# Side-chain swaps in a minibinder against CheW

The target was CheW from Polyangium, a member of the adaptor family that couples bacterial chemoreceptors to the kinase CheA.

Target sequence: MKARQESDAAREEILKRRAERLAGTASDDGPRRIAARVALVGAGAQRLGIPVEVLREIVTIPEITVLPGLPRWLLGITHIRGEIVGVLDLASILGAGGERASAMAVVEGAGGQLGLAVESVLGFRDIHEDELSAQMKADSHRPIQAMTKDLVAIIDVERLPVAQGEGESPDGATRATTD

Starting binder, 94 residues: HKYKKVKVDEDFKNLKLGEIEILAYKAKDGILSIIFRDKNGKIYFLEIYDDSVYNKVQKLWPFLKPEKDRLVFLFIIIRFVFKYLTKFKLSEIE

Here is the predicted structure of the unmutated complex.
């Protein structure tokens, strides 16, 4: 009876299939789902998460060209690889207060790139769905899409003030020009 | 108007606030056009067709009031364009 070797190989394959099915059954309970992957940054007393899918880079805070008459949360402009980037102070936008920014996160929104000035870069973090606070209220006036139970605010870059800027275009003359 | 193409030199790359007077400006159809006078009274026509500059100027413009702050902003844009960019045309108006 040649079933000895075929039986052993078939049995091992059956056991392997069962182990794989049991791993699949365990994954029907599911690994913890990731709600967001973020760069974790400090802005005043607030810890913030910048979603990595919109994060282009993090750089040492560059020289910022200050413009007169801007709101306090709009520090000015800088340039990155030949592009002009507006620089926002996240601590000021969120009312968190704070100290001097040390880094700038370059983010990509629907309206183009923005620089987010932050006080510190703390690392990267996977945020799981069970870490989110159920008590977070939607607030269309704040640029926060979610809050963790340990009070990390996940930023929504599309709700940042400059990200949605529309209005009057430049058009002015102290001397008329005609063609 | 006669327009004479001008090569950007080191003086234009190192402009200081107050060395030019902006006379007119318009952003339309992806072009930011600026007419300015230099300290010698020569008048220039600057056309910027860099999309990054055009879009960023449009986004920041509503936050700049009054007109004097807008003129300072345009000066900074001109200096940036002359120093770092190539997608522009500069002419002297004769």
């Amino acid at each position: 009876m040649k079933a000895r070797q075929e039986s052993d190989a078939a049995r091992e394959e059956i056991l392997k299939r069962r182990a794989e099915r049991l791993a699949g059954t365990a994954s029907d309970d599911g690994p913890r789902r990731i709600a967001a992957r973020v760069a974790l940054v400090g802005a005043g007393a607030q810890r913030l998460g910048i979603p990595v899918e919109v994060l282009r880079e993090i750089v040492t805070i560059p020289e910022i060209t200050v413009l007169p008459g801007l709101p306090r949360w709009l520090l000015g402009i800088t340039h990155i690889r030949g592009e002009i980037v507006g620089v926002l102070d996240l601590a000021s936008i969120l009312g968190a207060g704070g100290e001097r920014a040390s880094a700038m996160a370059v983010v990509e929104g629907a309206g183009g790139q923005l620089g987010l000035a932050v006080e510190s870069v703390l690392g990267f973090r996977d945020i799981h769905e069970d870490e989110l606070s159920a008590q977070m209220k939607a607030d269309s006036h704040r640029p926060i899409q979610a809050m963790t139970k340990d009070l990390v605010a996940i930023i929504d870059v599309e709700r940042l003030p400059v990200a949605q800027g529309e209005g009057e275009s430049p058009d002015g003359a102290t001397r008329a020009t005609t063609d | 108007h006669k327009y004479k193409k001008v090569k950007v030199d080191e003086d234009f790359k190192n402009l200081k606030l107050g060395e030019i007077e902006i006379l007119a400006y318009k952003a339309k159809d992806g072009i930011l056009s600026i007419i300015f006078r230099d300290k010698n009274g020569k008048i220039y026509f600057l056309e910027i067709y860099d999309d990054s500059v055009y879009n960023k100027v449009q986004k920041l413009w509503p936050f700049l009031k009054p007109e004097k702050d807008r003129l300072v902003f345009l000066f900074i844009i001109i200096r940036f364009v002359f120093k770092y960019l190539t997608k522009f045309k500069l002419s002297e108006i004769e």

The site on CheW combined a largely nonpolar loop from Thr65 to Leu74, strands bearing Ile77, Ile84 and Val85, a patch around Gly111 and Val162, and a tail segment from Glu168 to Thr174. The binder paired its second strand with that tail and covered the rest mainly with its second and third helices.

All structures and binding effects here were computed rather than measured, so read them as predictions. Each variant was built on and compared with the current lead, initially the starting binder.

## Q58F/F73D

The model suggested that Q58F/F73D severely hindered recognition of CheW. In the binder, Gln58 had hydrogen-bonded to the target's Ser169, and Phe73 had rested against the target's Leu67. The variant could not be placed reliably. Losing the hydrogen bond or putting a carboxylate beside a leucine could each be responsible.

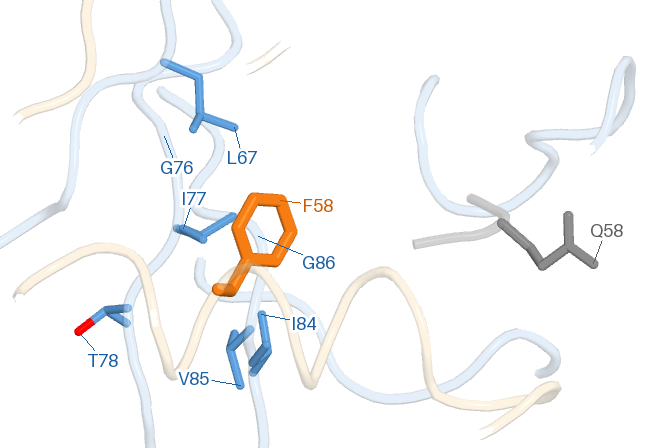
Q58F overlaid on the earlier pose, with the old side chain gray, the new one orange, and CheW residues including Leu67, Ile77 and Ile84 blue. Each close-up shows one of several predicted models, with close polar atoms joined by dashes; the discussion ignores those that don't recur across predictions.

## A27F/F80L

The predicted effect of A27F/F80L on target engagement was negligible, and the lead stood. Binder position 27 kept its main-chain hydrogen bond to CheW's Pro170, an interaction that needs no particular side chain. On the third helix, Leu80 still touched the target's Ile84 but no longer its His79.

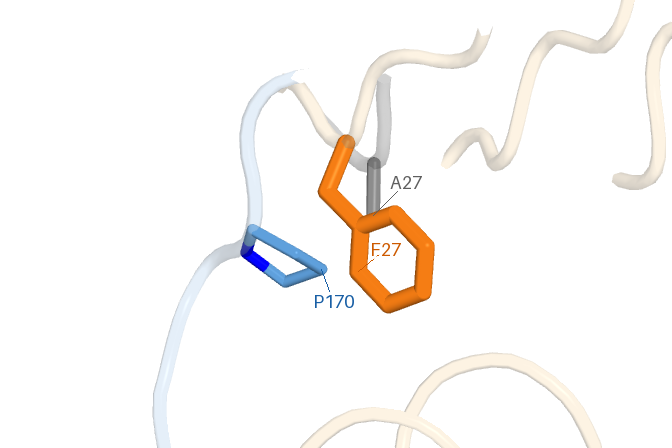
A27F beside CheW's Pro170.

## F63R

When introduced into this binder, F63R impaired predicted binding. Phe63, at the end of the second helix, had nestled among CheW's Pro71, Trp73 and Val162. No dependable complex emerged with arginine, whose charged tip probably suited that nonpolar cluster poorly.

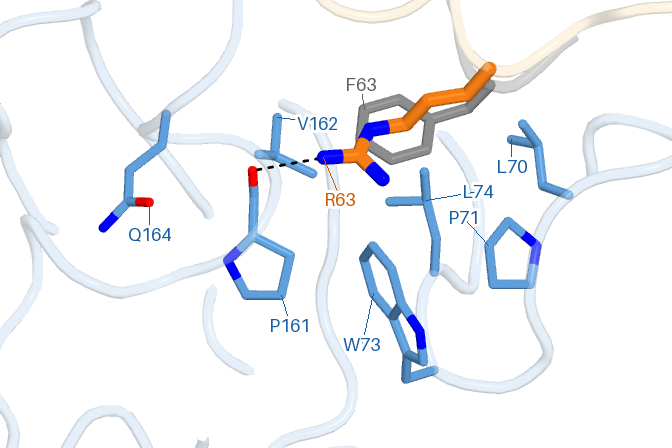
F63R among CheW residues including Pro71, Trp73 and Val162.

## K59I

With K59I, the modelled interaction was essentially undisturbed. Lys59 on the binder's second helix had touched CheW's Gly111; isoleucine kept that contact and also reached its Val162. This extra nonpolar contact was not enough to displace the lead.

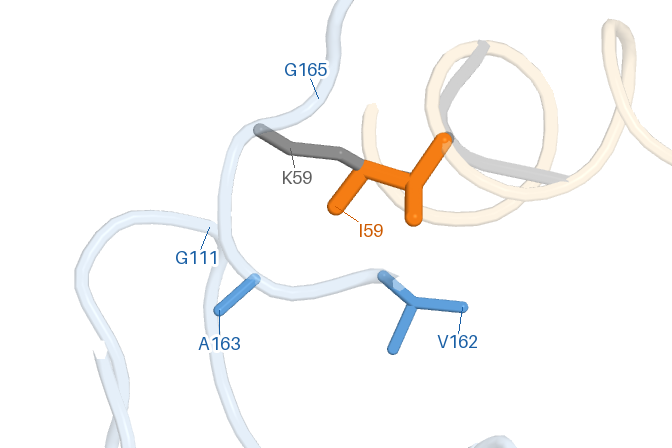
K59I near CheW's Gly111, Val162, Ala163 and Gly165.

## L60V/F80I

The verdict on L60V/F80I was much poorer predicted binding. The binder's Leu60 had only grazed CheW's Leu74, Ile77 and Val162, while Phe80 had leaned on the target's His79 and Ile84. Both swaps put β-branched residues into helices, which may have disturbed their packing, but without a trustworthy pose or separate swaps the cause stayed open.

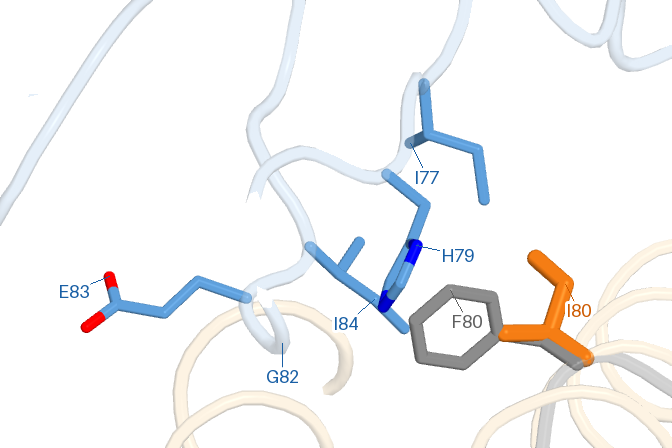
F80I with CheW residues including Ile77, His79 and Ile84.

## W61F/V72E

Following W61F/V72E, computed binding fell sharply, and the binder's placement became uncertain. Its Trp61 had lain along CheW's Glu168, Ser169 and Pro170, and its Val72 against CheW's Pro68. A smaller ring would cover less of the tail, and glutamate would bring charge to a nonpolar contact; either might have hurt.

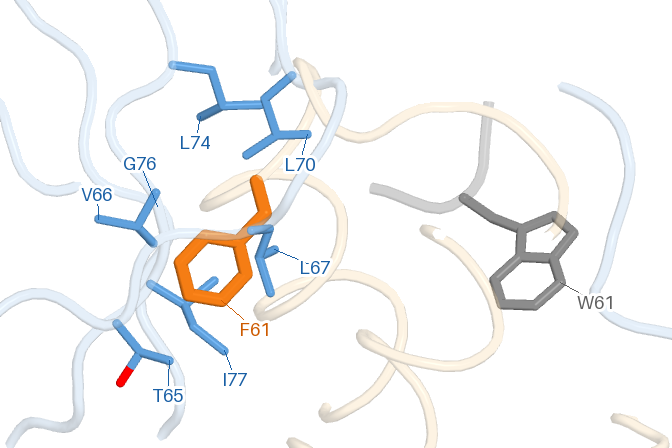
W61F overlaid on the earlier pose, with CheW residues including Leu67, Leu70 and Leu74.

## V53W/V72W

The model suggested that V53W/V72W made little difference to recognition, so neither swap was kept. Where the binder's Val53 had met only CheW's Ile84, tryptophan also reached the target's Gly82 and Glu83, hydrogen-bonding to the Gly82 backbone. The binder's Trp72 spread from CheW's Pro68 onto Leu67. However, binder residues Ile76 and Phe80 lost the target's Leu67 and Ile84 respectively, so the large rings seemed to trade one contact for another.

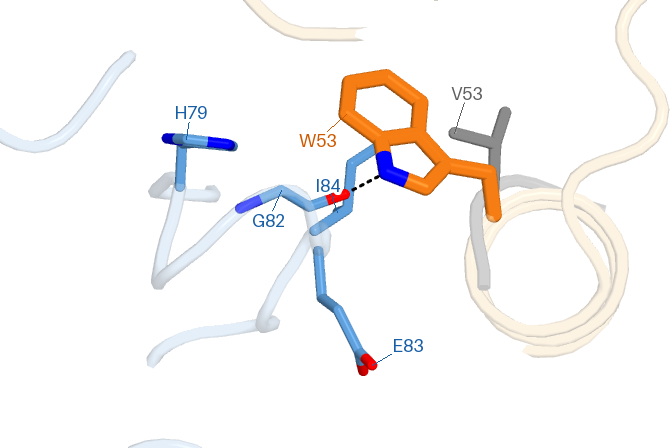
V53W beside CheW's His79, Gly82, Glu83 and Ile84.

## S52A/V57A

The predicted effect of S52A/V57A was reduced target engagement. On the binder's second helix, Ser52 had touched CheW's Glu83, and Val57 had just brushed CheW's Pro170. Trimming both may have removed useful packing, although such modest contacts, with no reliable pose for comparison, did not fully explain the loss.

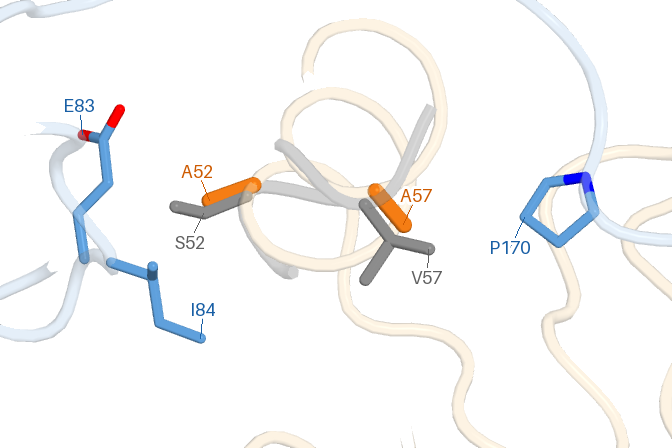
S52A/V57A with CheW's Glu83, Ile84 and Pro170.

## W61V

When introduced into this binder, W61V greatly impaired predicted binding and left no convincing docked arrangement. The indole on the second helix had spanned CheW's Glu168 to Pro170. A short, branched valine presumably could not replace that broad, flat surface.

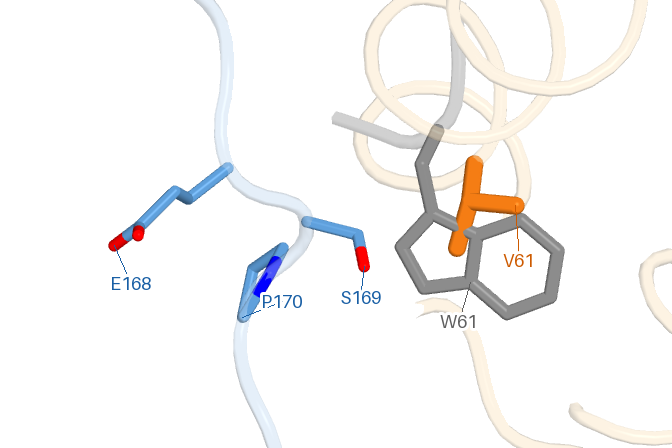
W61V beside CheW's Glu168, Ser169 and Pro170.

## W61Y

With W61Y, the modelled interaction was badly undermined, and the pose was again unresolved. Tyrosine preserved an aromatic ring and a hydrogen-bond donor, yet did not stand in for the binder's tryptophan. The size and shape of the indole therefore seemed to matter against CheW's tail.

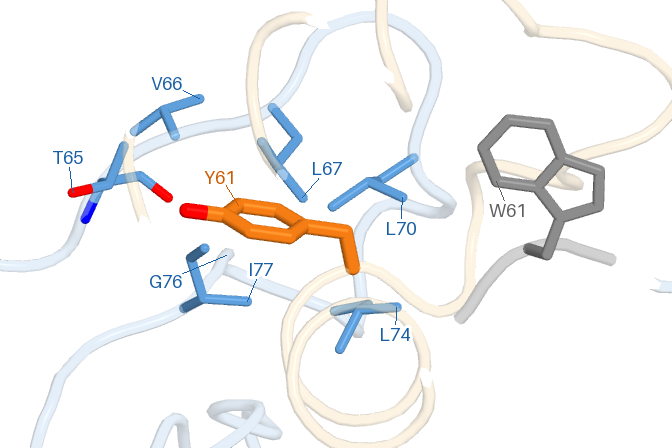
W61Y overlaid on the earlier pose, with CheW residues including Leu67, Leu70 and Leu74.

## K59M/D69S

The verdict on K59M/D69S was improved predicted binding, and this variant became the current lead. The binder's Met59 kept lysine's contact with CheW's Gly111 and extended to the target's Leu114 and Val162. On the third helix, Ser69 stayed against CheW's Pro68, as aspartate had, and added a hydrogen bond to its backbone.

Since isoleucine at 59 had been neutral, simply removing the lysine was an unlikely explanation. Methionine's flexible reach, the replacement of aspartate, or both could have helped.

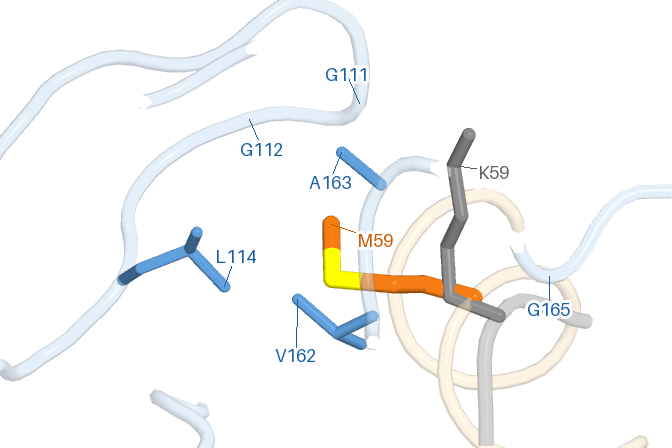
K59M among CheW residues including Gly111, Leu114 and Val162.

## K56V

Following K56V, predicted binding was greatly enhanced, and the swap joined K59M/D69S in the current lead. Lys56 on the second helix had touched CheW's Ile84 and hydrogen-bonded to the backbone of its Gln113. Valine gave up that bond and settled against the target's Ile84 and Val85. Nearby, the binder's Ser52 gained a hydrogen bond to the Ile84 backbone. A compact nonpolar residue probably fitted this hydrophobic strand better than a long, charged one.

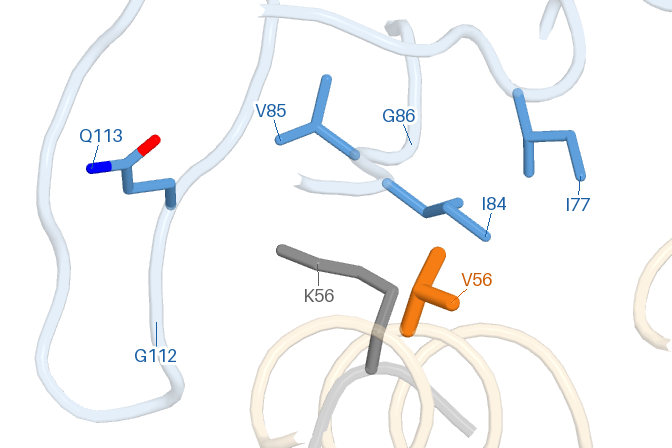
K56V with CheW residues including Ile84, Val85 and Gln113.

## Y25F

The model suggested that Y25F left recognition about the same, and the lead kept tyrosine. On the binder's second strand, either ring lay along CheW's Pro170, Asp171 and Gly172, with the main-chain hydrogen bond to Gly172 intact. The hydroxyl appeared dispensable.

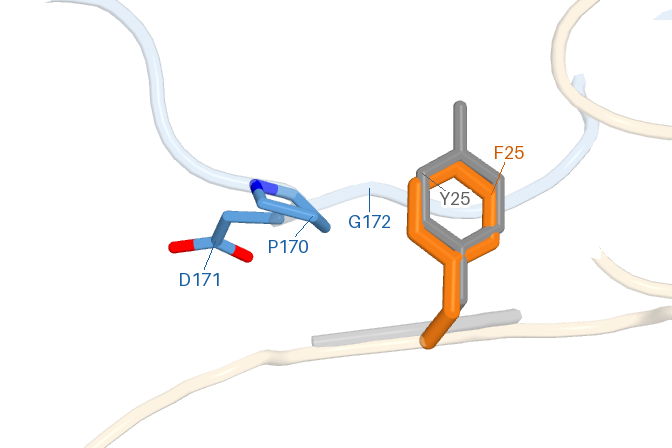
Y25F alongside CheW's Pro170, Asp171 and Gly172.

## F80L

With F80L, predicted target engagement was comparable to that of the current lead, which stayed unchanged. There, the binder's Phe80 touched CheW's Thr65, Ile77, Thr78 and Ile84; leucine retained only the isoleucines. Together with A27F/F80L, this suggested that nonpolar contact sufficed without an aromatic ring.

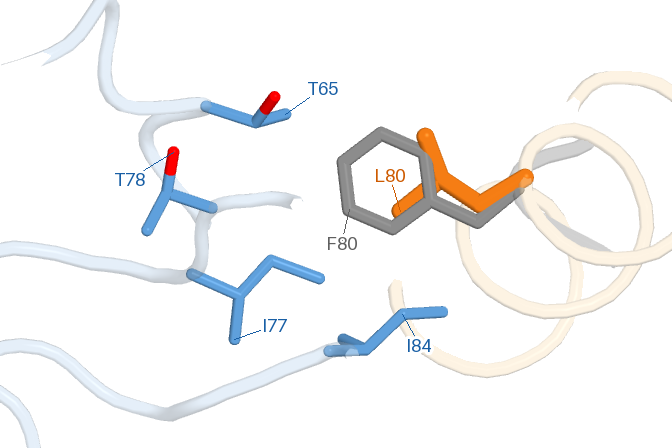
F80L near CheW's Thr65, Ile77, Thr78 and Ile84.

## S69M

When introduced into the current lead, S69M had no appreciable effect on predicted binding and was not kept. Methionine rested against CheW's Pro68 instead of hydrogen-bonding to its backbone, while binder residues Val72 and Ile76 slipped off the target's Pro68 and Leu67. The serine's hydrogen bond thus seemed replaceable.

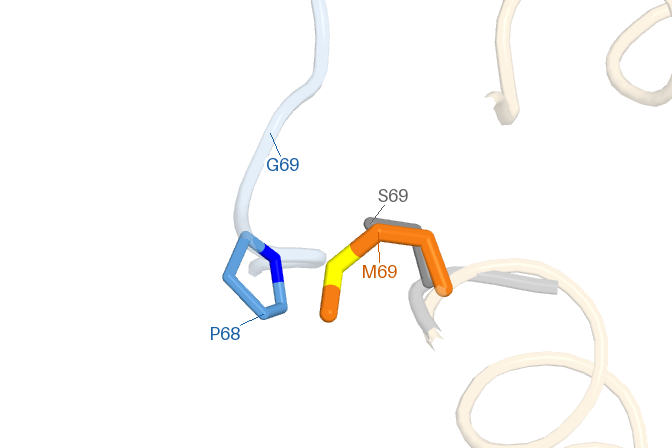
S69M beside CheW's Pro68 and Gly69.

## The resulting design

The best design carried K56V/K59M/D69S and was predicted to bind far better than the start, with a confidently modelled interface.

Final sequence: HKYKKVKVDEDFKNLKLGEIEILAYKAKDGILSIIFRDKNGKIYFLEIYDDSVYNVVQMLWPFLKPEKSRLVFLFIIIRFVFKYLTKFKLSEIE

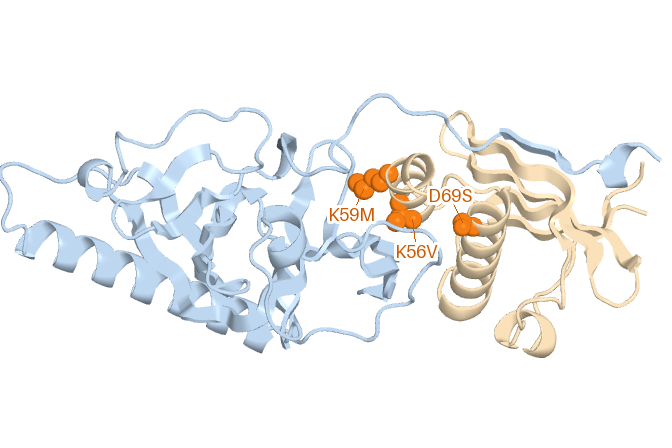
The final complex, with CheW pale blue, the binder pale orange, and the K56V/K59M/D69S side chains as orange spheres.

## What CheW wants from a binder

The predictions favored a largely nonpolar face on the binder's second helix. The clearest gain came from a compact valine at 56, facing CheW's Ile84 and Val85. They also favored tryptophan at 61 along the target's Glu168 to Pro170, and phenylalanine at 63 against its Pro71, Trp73 and Val162. Methionine at binder position 59 and serine at 69 helped as a pair, although methionine served about equally at 69.

The binder's strand held CheW's tail through main-chain hydrogen bonds and accepted phenylalanine at 25 or 27. On the third helix, position 80 took phenylalanine or leucine.

In the binder, the predictions argued against lysine at 56, arginine at 63 and smaller residues at 61, even aromatic ones. Q58F/F73D, L60V/F80I, W61F/V72E and S52A/V57A were disfavored as pairs, which did not condemn every swap within them. Added bulk at 53 and 72 rearranged contacts without improving predicted binding.